The target is a DUF86 domain-containing protein from Candidatus Berkelbacteria.

Target sequence: MKKNDVIFLEDIIEAVEKIEKFCRGFNSRKFYNNDLIQSAVIRQFEILGEAINHLSSEIKEKHSGINWARAVSFRNILIHGYKEIDYQIVWKTVKTDLPTLKSQVKQILTK

Starting nanobody, numbered sequentially along the chain: QVQLVESGGGSVQAGGSLRLSCVASGDTDDIAGFGWFRQAPGKEREGVAALTVVLLNTYYADSVKGRFTVSLDNAKNTVYLQMNSLKPEDTALYYCAAILPGYGNVRYEEDYNYWGQGTQVTVSA

Structure prediction before any mutation:
């Protein structure tokens, strides 16, 4: 594993942890009604995707259980109409996909 | 409020293939992940494969990596387990499970909210 990959893997974990912090104490109803938190969460997904873009192809190929390409393009997955973001999908991702991703990335760093 | 029904189990000779299906019904819009688990006679149930539904991240037990593939057809609310190069030690009752949003991790059996009744897979030498 290249030394620069460690930095970007840590950046992914940090972005996930910031999202978790922003959403602390929220249920889905509060999340859907808070455009400030929504915007902050979306920004962290963009930062996460940029960190993934900096990872070596070697590390991404070695850990193919993580769908790196889908995580990078997550915003495109969210858009169902012209400019609408599907915040129900964002909430689901925050509550299950991200904890799983964080666990997988932490395992990379401990090996 | 979620029902899971597995199918596709059966008997096959070693080296063969089977494809398991798990159809989810009920309040399926909230499902955030799926897992496949198995329990051989006299053994504890173990995780085999899992995926998250939005990012499609997958996890496999070391014993099945490269042989088993989990996939999702979201339009049909169906998760699959493709099992190739089957071995006698793969003989077990295979369970489908679903996880709801709640900071759960698809790797951990205790985080799963709903379970199917299982489908038997038998691999003869």
């Amino acid at each position: 594993m290249k030394k620069n990959d460690v930095i970007f893997l840590e950046d992914i974990i940090e972005a996930v942890e910031k999202i978790e912090k922003f959403c602390r104490g929220f249920n889905s109803r509060k999340f859907y009604n808070n455009d400030l938190i929504q915007s902050a969460v979306i920004r962290q997904f963009e930062i996460l995707g940029e960190a993934i873009n900096h990872l070596s192809s070697e590390i991404k190929e070695k850990h193919s259980g993580i769908n790196w390409a889908r995580a990078v393009s997550f915003r495109n997955i969210l858009i169902h109409g012209y400019k609408e973001i599907d915040y129900q999908i964002v909430w689901k991702t925050v509550k299950t996909d991200l904890p799983t991703l964080k666990s997988q990335v932490k395992q990379i760093l401990t090996k | 409020q979620v029902q899971l029904v597995e199918s596709g189990g059966g008997s096959v000779q070693a080296g063969g293939s089977l494809r398991l299906s798990c159809v989810a019904s009920g309040d399926t819009d909230d499902i955030a992940g799926f897992g496949w688990f198995r329990q051989a006679p006299g053994k504890e149930r173990e995780g085999v494969a899992a995926l998250t539904v939005v990012l499609l991240n997958t996890y496999y037990a070391d014993s099945v990596k490269g042989r088993f593939t989990v996939s999702l057809d979201n339009a049909k609310n169906t998760v699959y387990l493709q099992m190739n190069s089957l071995k006698p030690e793969d003989t077990a009752l295979y369970y489908c499970a679903a996880i709801l949003p709640g900071y759960g991790n698809v790797r951990y059996e205790e985080d799963y909210n709903y379970w199917g009744q299982g489908t038997q897979v038998t691999v003869s030498a």

Every structure and binding outcome described here is a computational prediction, not a measurement.

What happens when the nanobody takes L55->R in CDR2 and N105->V in CDR3? The modelled interface deteriorates sharply. In the parent sequence, L55 nestles against the target's F74, T93 and D97, and N105 hydrogen-bonds to target S103. The variant has no reliable docking position. Burying a charge or losing a polar partner could each be costly, and this trial cannot separate them.

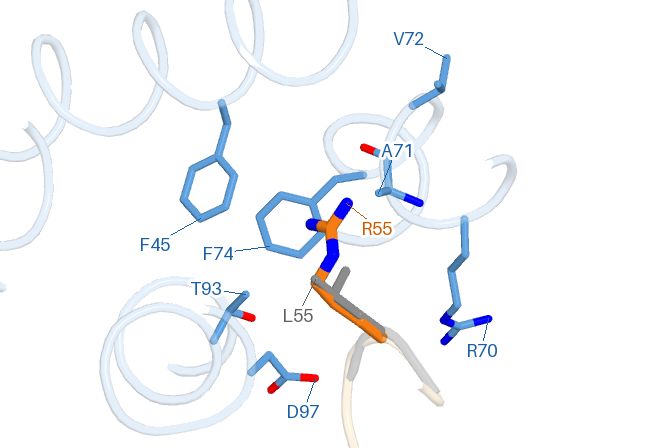
L55->R overlaid on the parent's pose near target F74, T93 and D97, with the old side chain gray, the new one orange and target residues blue. Only one of the repeated predictions is pictured each time, with dashes for its possible hydrogen bonds; the description keeps to bonds found in a majority of the models.

How does the CDR3 pair Y103->G and R107->T fare? It is predicted to boost binding, and the variant becomes the parent sequence. Y103 lay against target V94, K95 and P99, with a backbone hydrogen bond to K95, while R107 hydrogen-bonded to target S103. Neither replacement keeps a steady contact, and the nanobody's V54 stops resting against target D97. The contacts do not explain the gain.

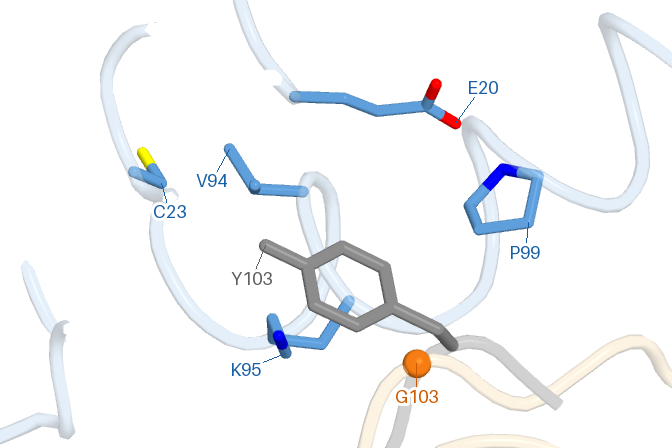
Y103->G, with target V94, K95 and P99.

What does L55->N do on its own? The variant is predicted to bind far more weakly, and no convincing complex forms. Asparagine is close to leucine in size but polar, which suggests that the patch around target F74 and T93 needs a hydrophobic partner.

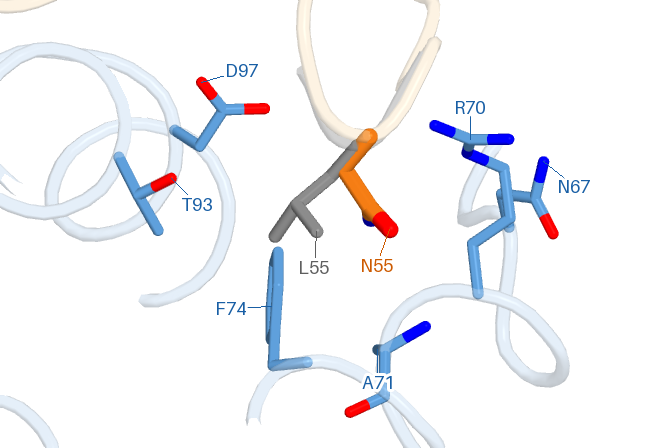
L55->N, with target F74, T93 and D97.

What about T58->N in CDR2 with I99->L in CDR3? Together they are predicted to be deleterious. N58 keeps the backbone-to-backbone hydrogen bond with target G65, but loses threonine's other bond to G65 and its backbone bond to target Q104. The nanobody's neighboring N57 also lets go of Q104. L99 sits more snugly against target T96 than isoleucine did, apparently too little to compensate.

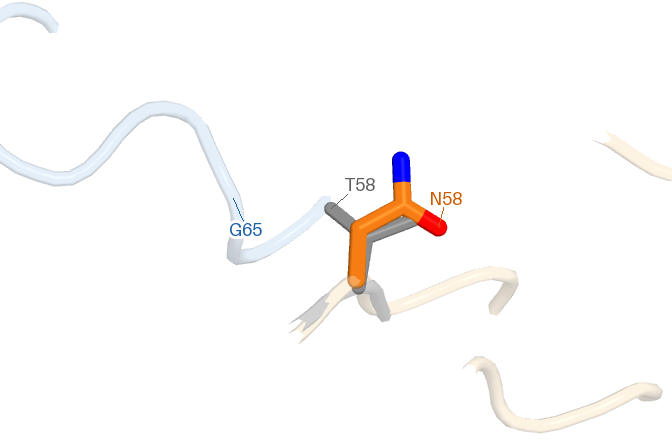
T58->N, with target G65.

How does the nanobody respond to V54->L and G103->K? Predicted binding falls steeply. The parent's V54 fits among target F74, I89 and K92 while its backbone hydrogen-bonds to R70 and D97, and G103 has no steady partner. The variant cannot be placed with confidence. Leucine may crowd the valine's site, or lysine may disturb CDR3.

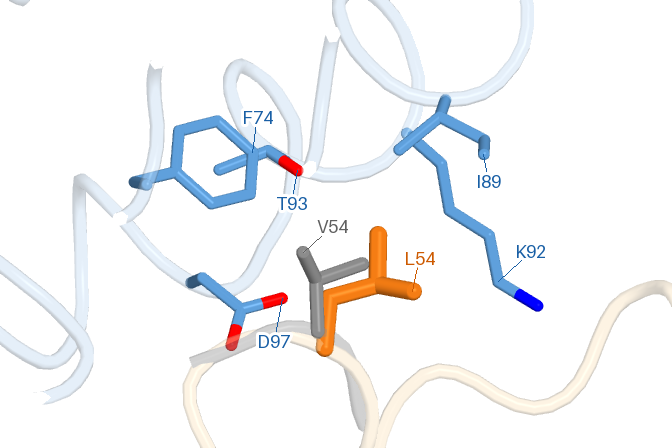
V54->L, with target F74, I89, K92, T93 and D97.

What is the effect of L55->D? This mutation is predicted to be strongly deleterious, leaving no dependable binding geometry. Aspartate would put a negative charge beside the target's D97 and remove the nonpolar cover from F74. As with asparagine, the likely lesson is that this site suits a hydrophobic side chain.

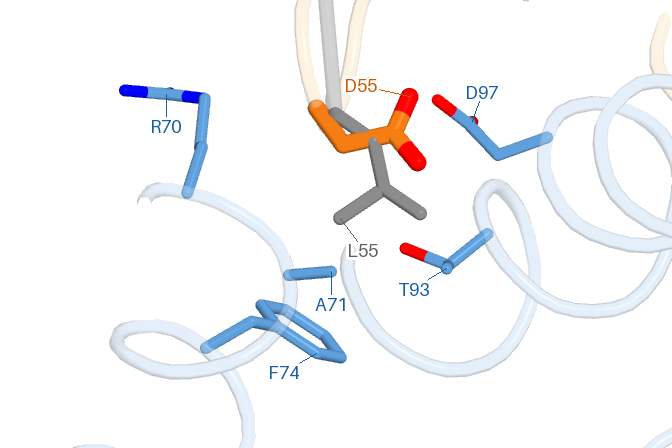
L55->D overlaid on the parent's pose, with target F74, T93 and D97.

Where do G103->P and V106->R lead? The modelled interface deteriorates. Proline, like glycine, finds no steady partner. V106 rested on target T100 and bonded to it through its backbone, whereas arginine offers only a hydrogen bond. Farther away, the nanobody's I31 and A32 lose hold of target K92, and V54 trades target F74 for T93 and D97. The CDR3 changes seem to shift how the other loops sit.

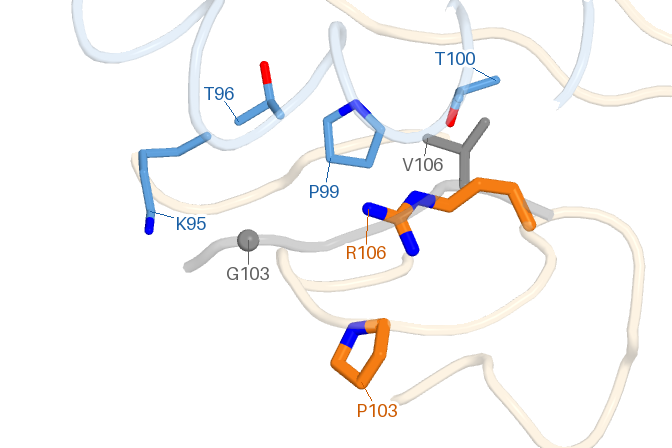
V106->R and G103->P, with target K95, T96, P99 and T100.

What comes of combining V54->E with G103->Y? The combination is predicted to diminish binding. E54 keeps the backbone bonds, forms a salt bridge with target K92 and touches D97, but loses F74. The restored tyrosine regains target V94 and K95, including the backbone bond. Extra contacts need not help: glutamate may pay for being partly buried near the acidic D97, though the tyrosine could also be responsible.

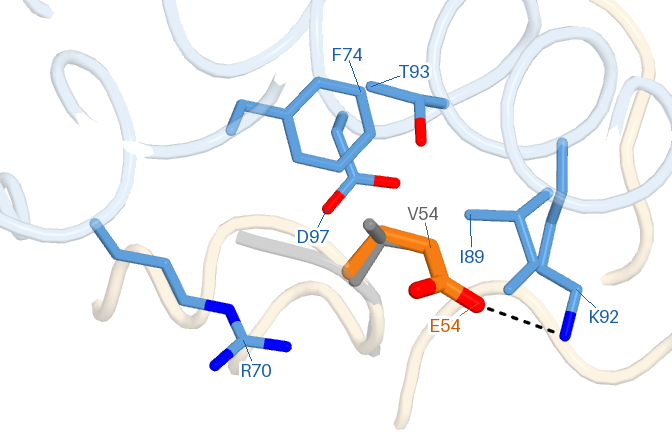
V54->E, with target F74, I89, K92 and D97.

What do T52->H and V54->H do to CDR2? The variant is predicted to bind much more weakly. The parent's T52 hydrogen-bonds to target D97 and lies against D97 and T100, close to where V54 sits. With both replaced, no credible complex emerges, perhaps because the rings are too bulky for sites that hold small, branched side chains.

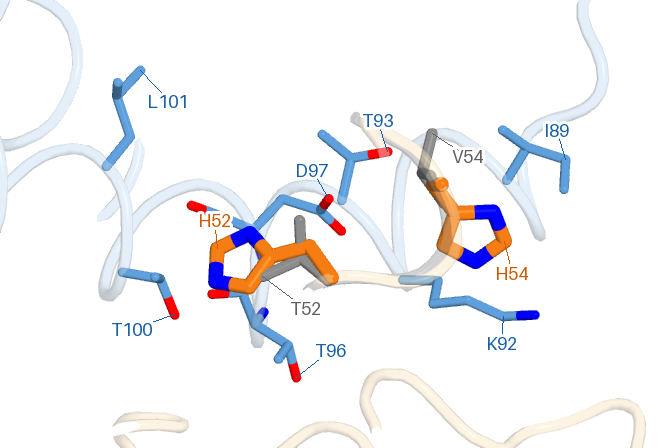
V54->H and T52->H overlaid on the parent's pose, with target K92, D97 and T100.

How do D29->F in CDR1 and N105->D in CDR3 play out? The modelled interface improves, and both mutations enter the parent sequence. F29 retains the backbone hydrogen bond to target K92 and adds contact with Q88. N105 had come to merely graze target P99, T100 and S103, while D105 settles against P99 and T100. Either closer fit could account for the gain.

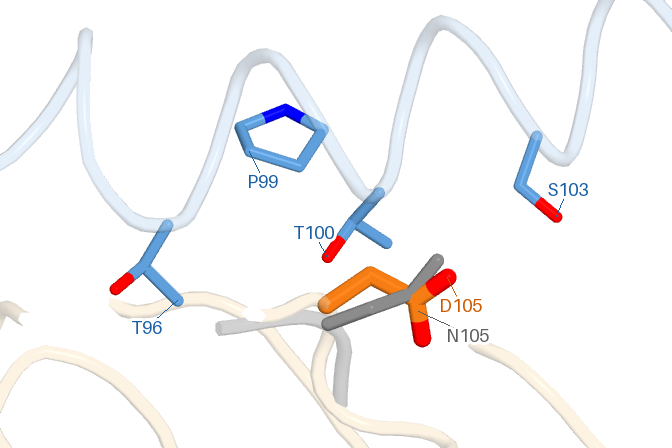
N105->D, with target P99, T100 and S103.

What follows from V54->I and L100->V? Weaker binding is predicted. I54 keeps all of valine's contacts and also reaches target D97, while the nanobody's residue 100 only brushes target T96 either way. The one visible loss is between the nanobody's F29 and target Q88, so the contacts offer little explanation.

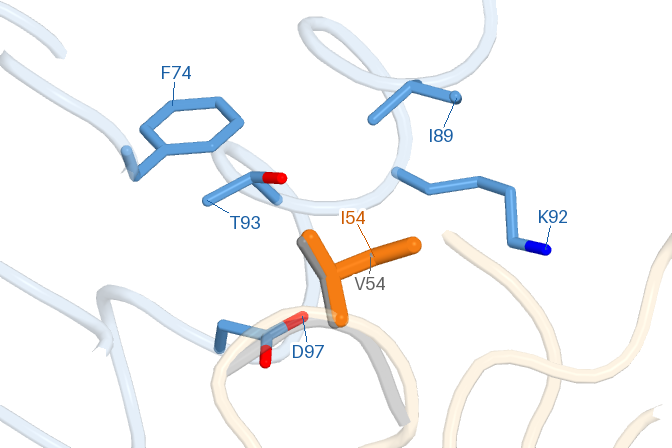
V54->I, with target F74, I89, K92 and D97.

Does V106->I make a difference? It is predicted to be essentially neutral, so the parent sequence stays. Isoleucine rests on target T100 and makes the same backbone hydrogen bond as valine. There seems to be room for the extra carbon, but no reward for it.

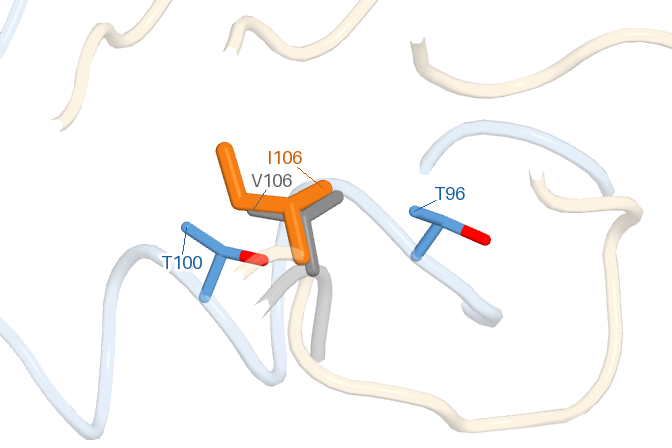
V106->I, with target T96 and T100.

What happens with L55->I and G104->D? The pair is predicted to diminish binding drastically, and the variant finds no trustworthy position on the target. Isoleucine is hydrophobic but branches closer to the backbone than leucine, and may fit poorly against target F74 and T93. Alternatively, a charged side chain may not fit where G104 skims target K95, T96 and P99.

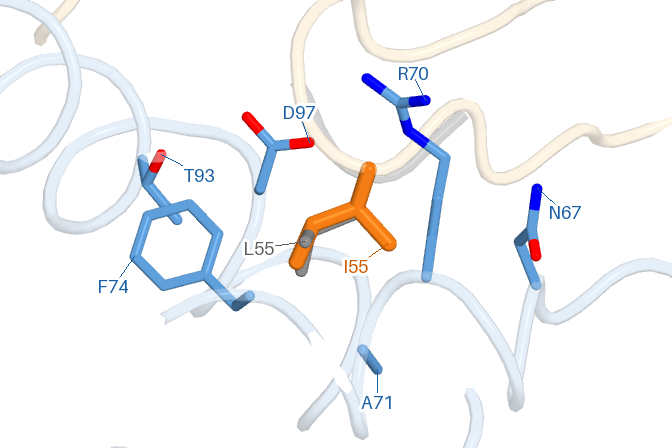
L55->I, with target F74, T93 and D97.

How does I31->V in CDR1 fare? This mutation is predicted to be deleterious. Both residues make the same backbone hydrogen bond to target K92, so the contacts do not account for the loss. The larger side chain may help support the loop from within.

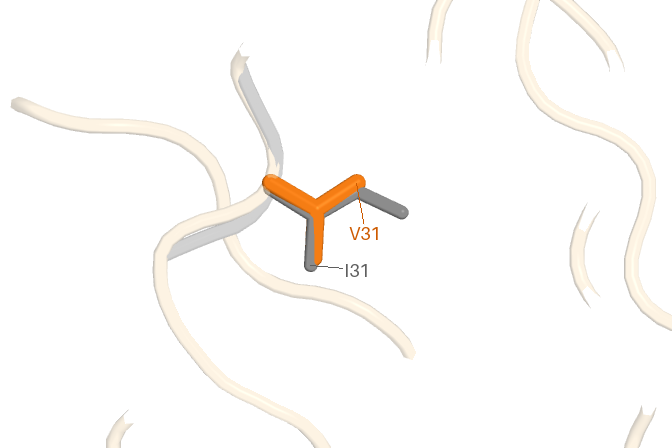
I31->V, with no target residue close enough to be drawn.

What does T107->H bring to CDR3? The variant is predicted to bind much more tightly and becomes the parent sequence. Threonine had no steady partner, whereas histidine lies against target T100 and Q104. Its flat, polar ring probably covers this stretch of helix in a way that neither the short threonine nor the original, flexible arginine did.

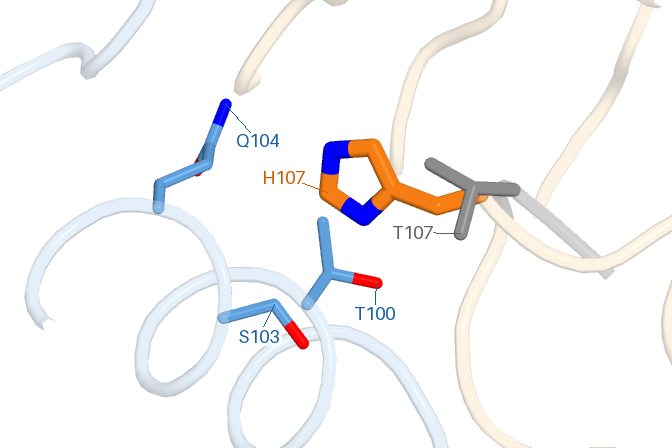
T107->H, with target T100, S103 and Q104.

What is the result of I99->D with P101->I? The modelled interface deteriorates severely. D99 gives up isoleucine's slight contact with target T96, and the nanobody's residue 101 moves from target K92 to K95 and T96. The nanobody's F29 and V54 gain contact with target K92 and D97 respectively, but A32 loses K92, D105 loses P99 and H107 loses T100. Adding a charge and removing a rigid proline may reshape CDR3.

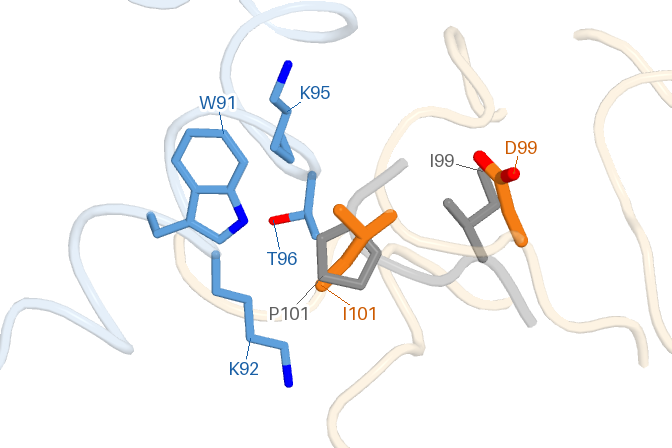
P101->I and I99->D, with target K92, K95 and T96.

And what of A32->P with D105->K? They are predicted to be highly deleterious. P32 touches target K92 and T96 as alanine did, but the adjacent I31 loses its backbone bond to K92. K105 stays against target P99 but lacks the hydrogen bond to S103 that D105 makes in the parent sequence. The nanobody's H107 bonds to S103 instead and leaves target Q104. Either a distorted CDR1 or the charge reversal could be to blame.

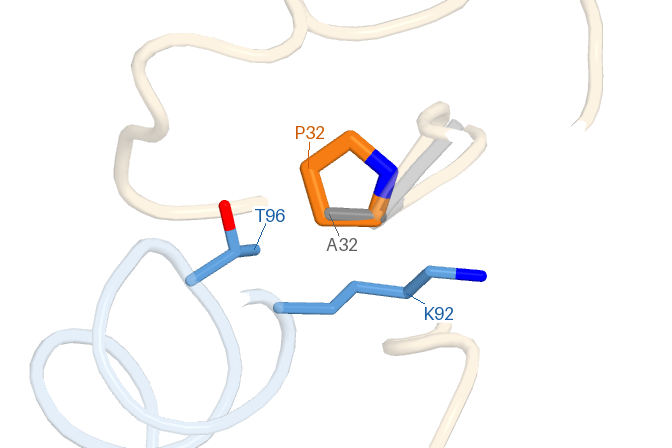
A32->P, with target K92 and T96.

The best design overall carries D29->F, Y103->G, N105->D and T107->H. It has a confidently modelled interface and is predicted to bind far more tightly than the starting nanobody.

Final sequence: QVQLVESGGGSVQAGGSLRLSCVASGDTFDIAGFGWFRQAPGKEREGVAALTVVLLNTYYADSVKGRFTVSLDNAKNTVYLQMNSLKPEDTALYYCAAILPGGGDVHYEEDYNYWGQGTQVTVSA

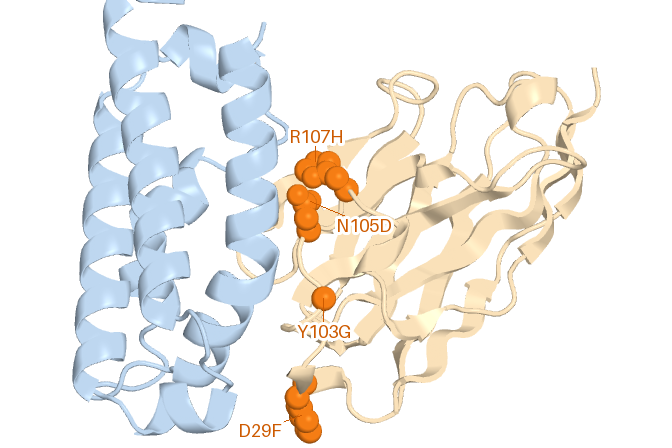
The whole final complex, with the target pale blue, the nanobody pale orange and the side chains that differ from the start as orange spheres.

What does this target want from a binder? The predictions favor a CDR2 with leucine at 55 and valine at 54, covering target F74, I89, K92 and T93 while their backbones hydrogen-bond to R70 and D97. Polar residues flank this core: T52 bonds to target D97, and N57 and T58 hold the target's G65 to N67 loop and Q104. CDR1 grips target K92 through the backbones of F29 and I31, with the small A32 alongside.

In CDR3, the predictions most clearly favor histidine at 107, against target T100 and Q104. Valine or isoleucine serves at 106, next to target T100. Glycine at 103 and aspartate at 105 belong to the favored design too, although each, like F29, arrived with another mutation.

The clearest things to avoid are a polar or charged residue at 55 and shortening I31 to valine. Larger residues at 54, replacements for glycine at 103 or 104, and changes to A32, T52, T58, I99 or P101 also deserve caution, though they were predicted to diminish binding only as members of pairs.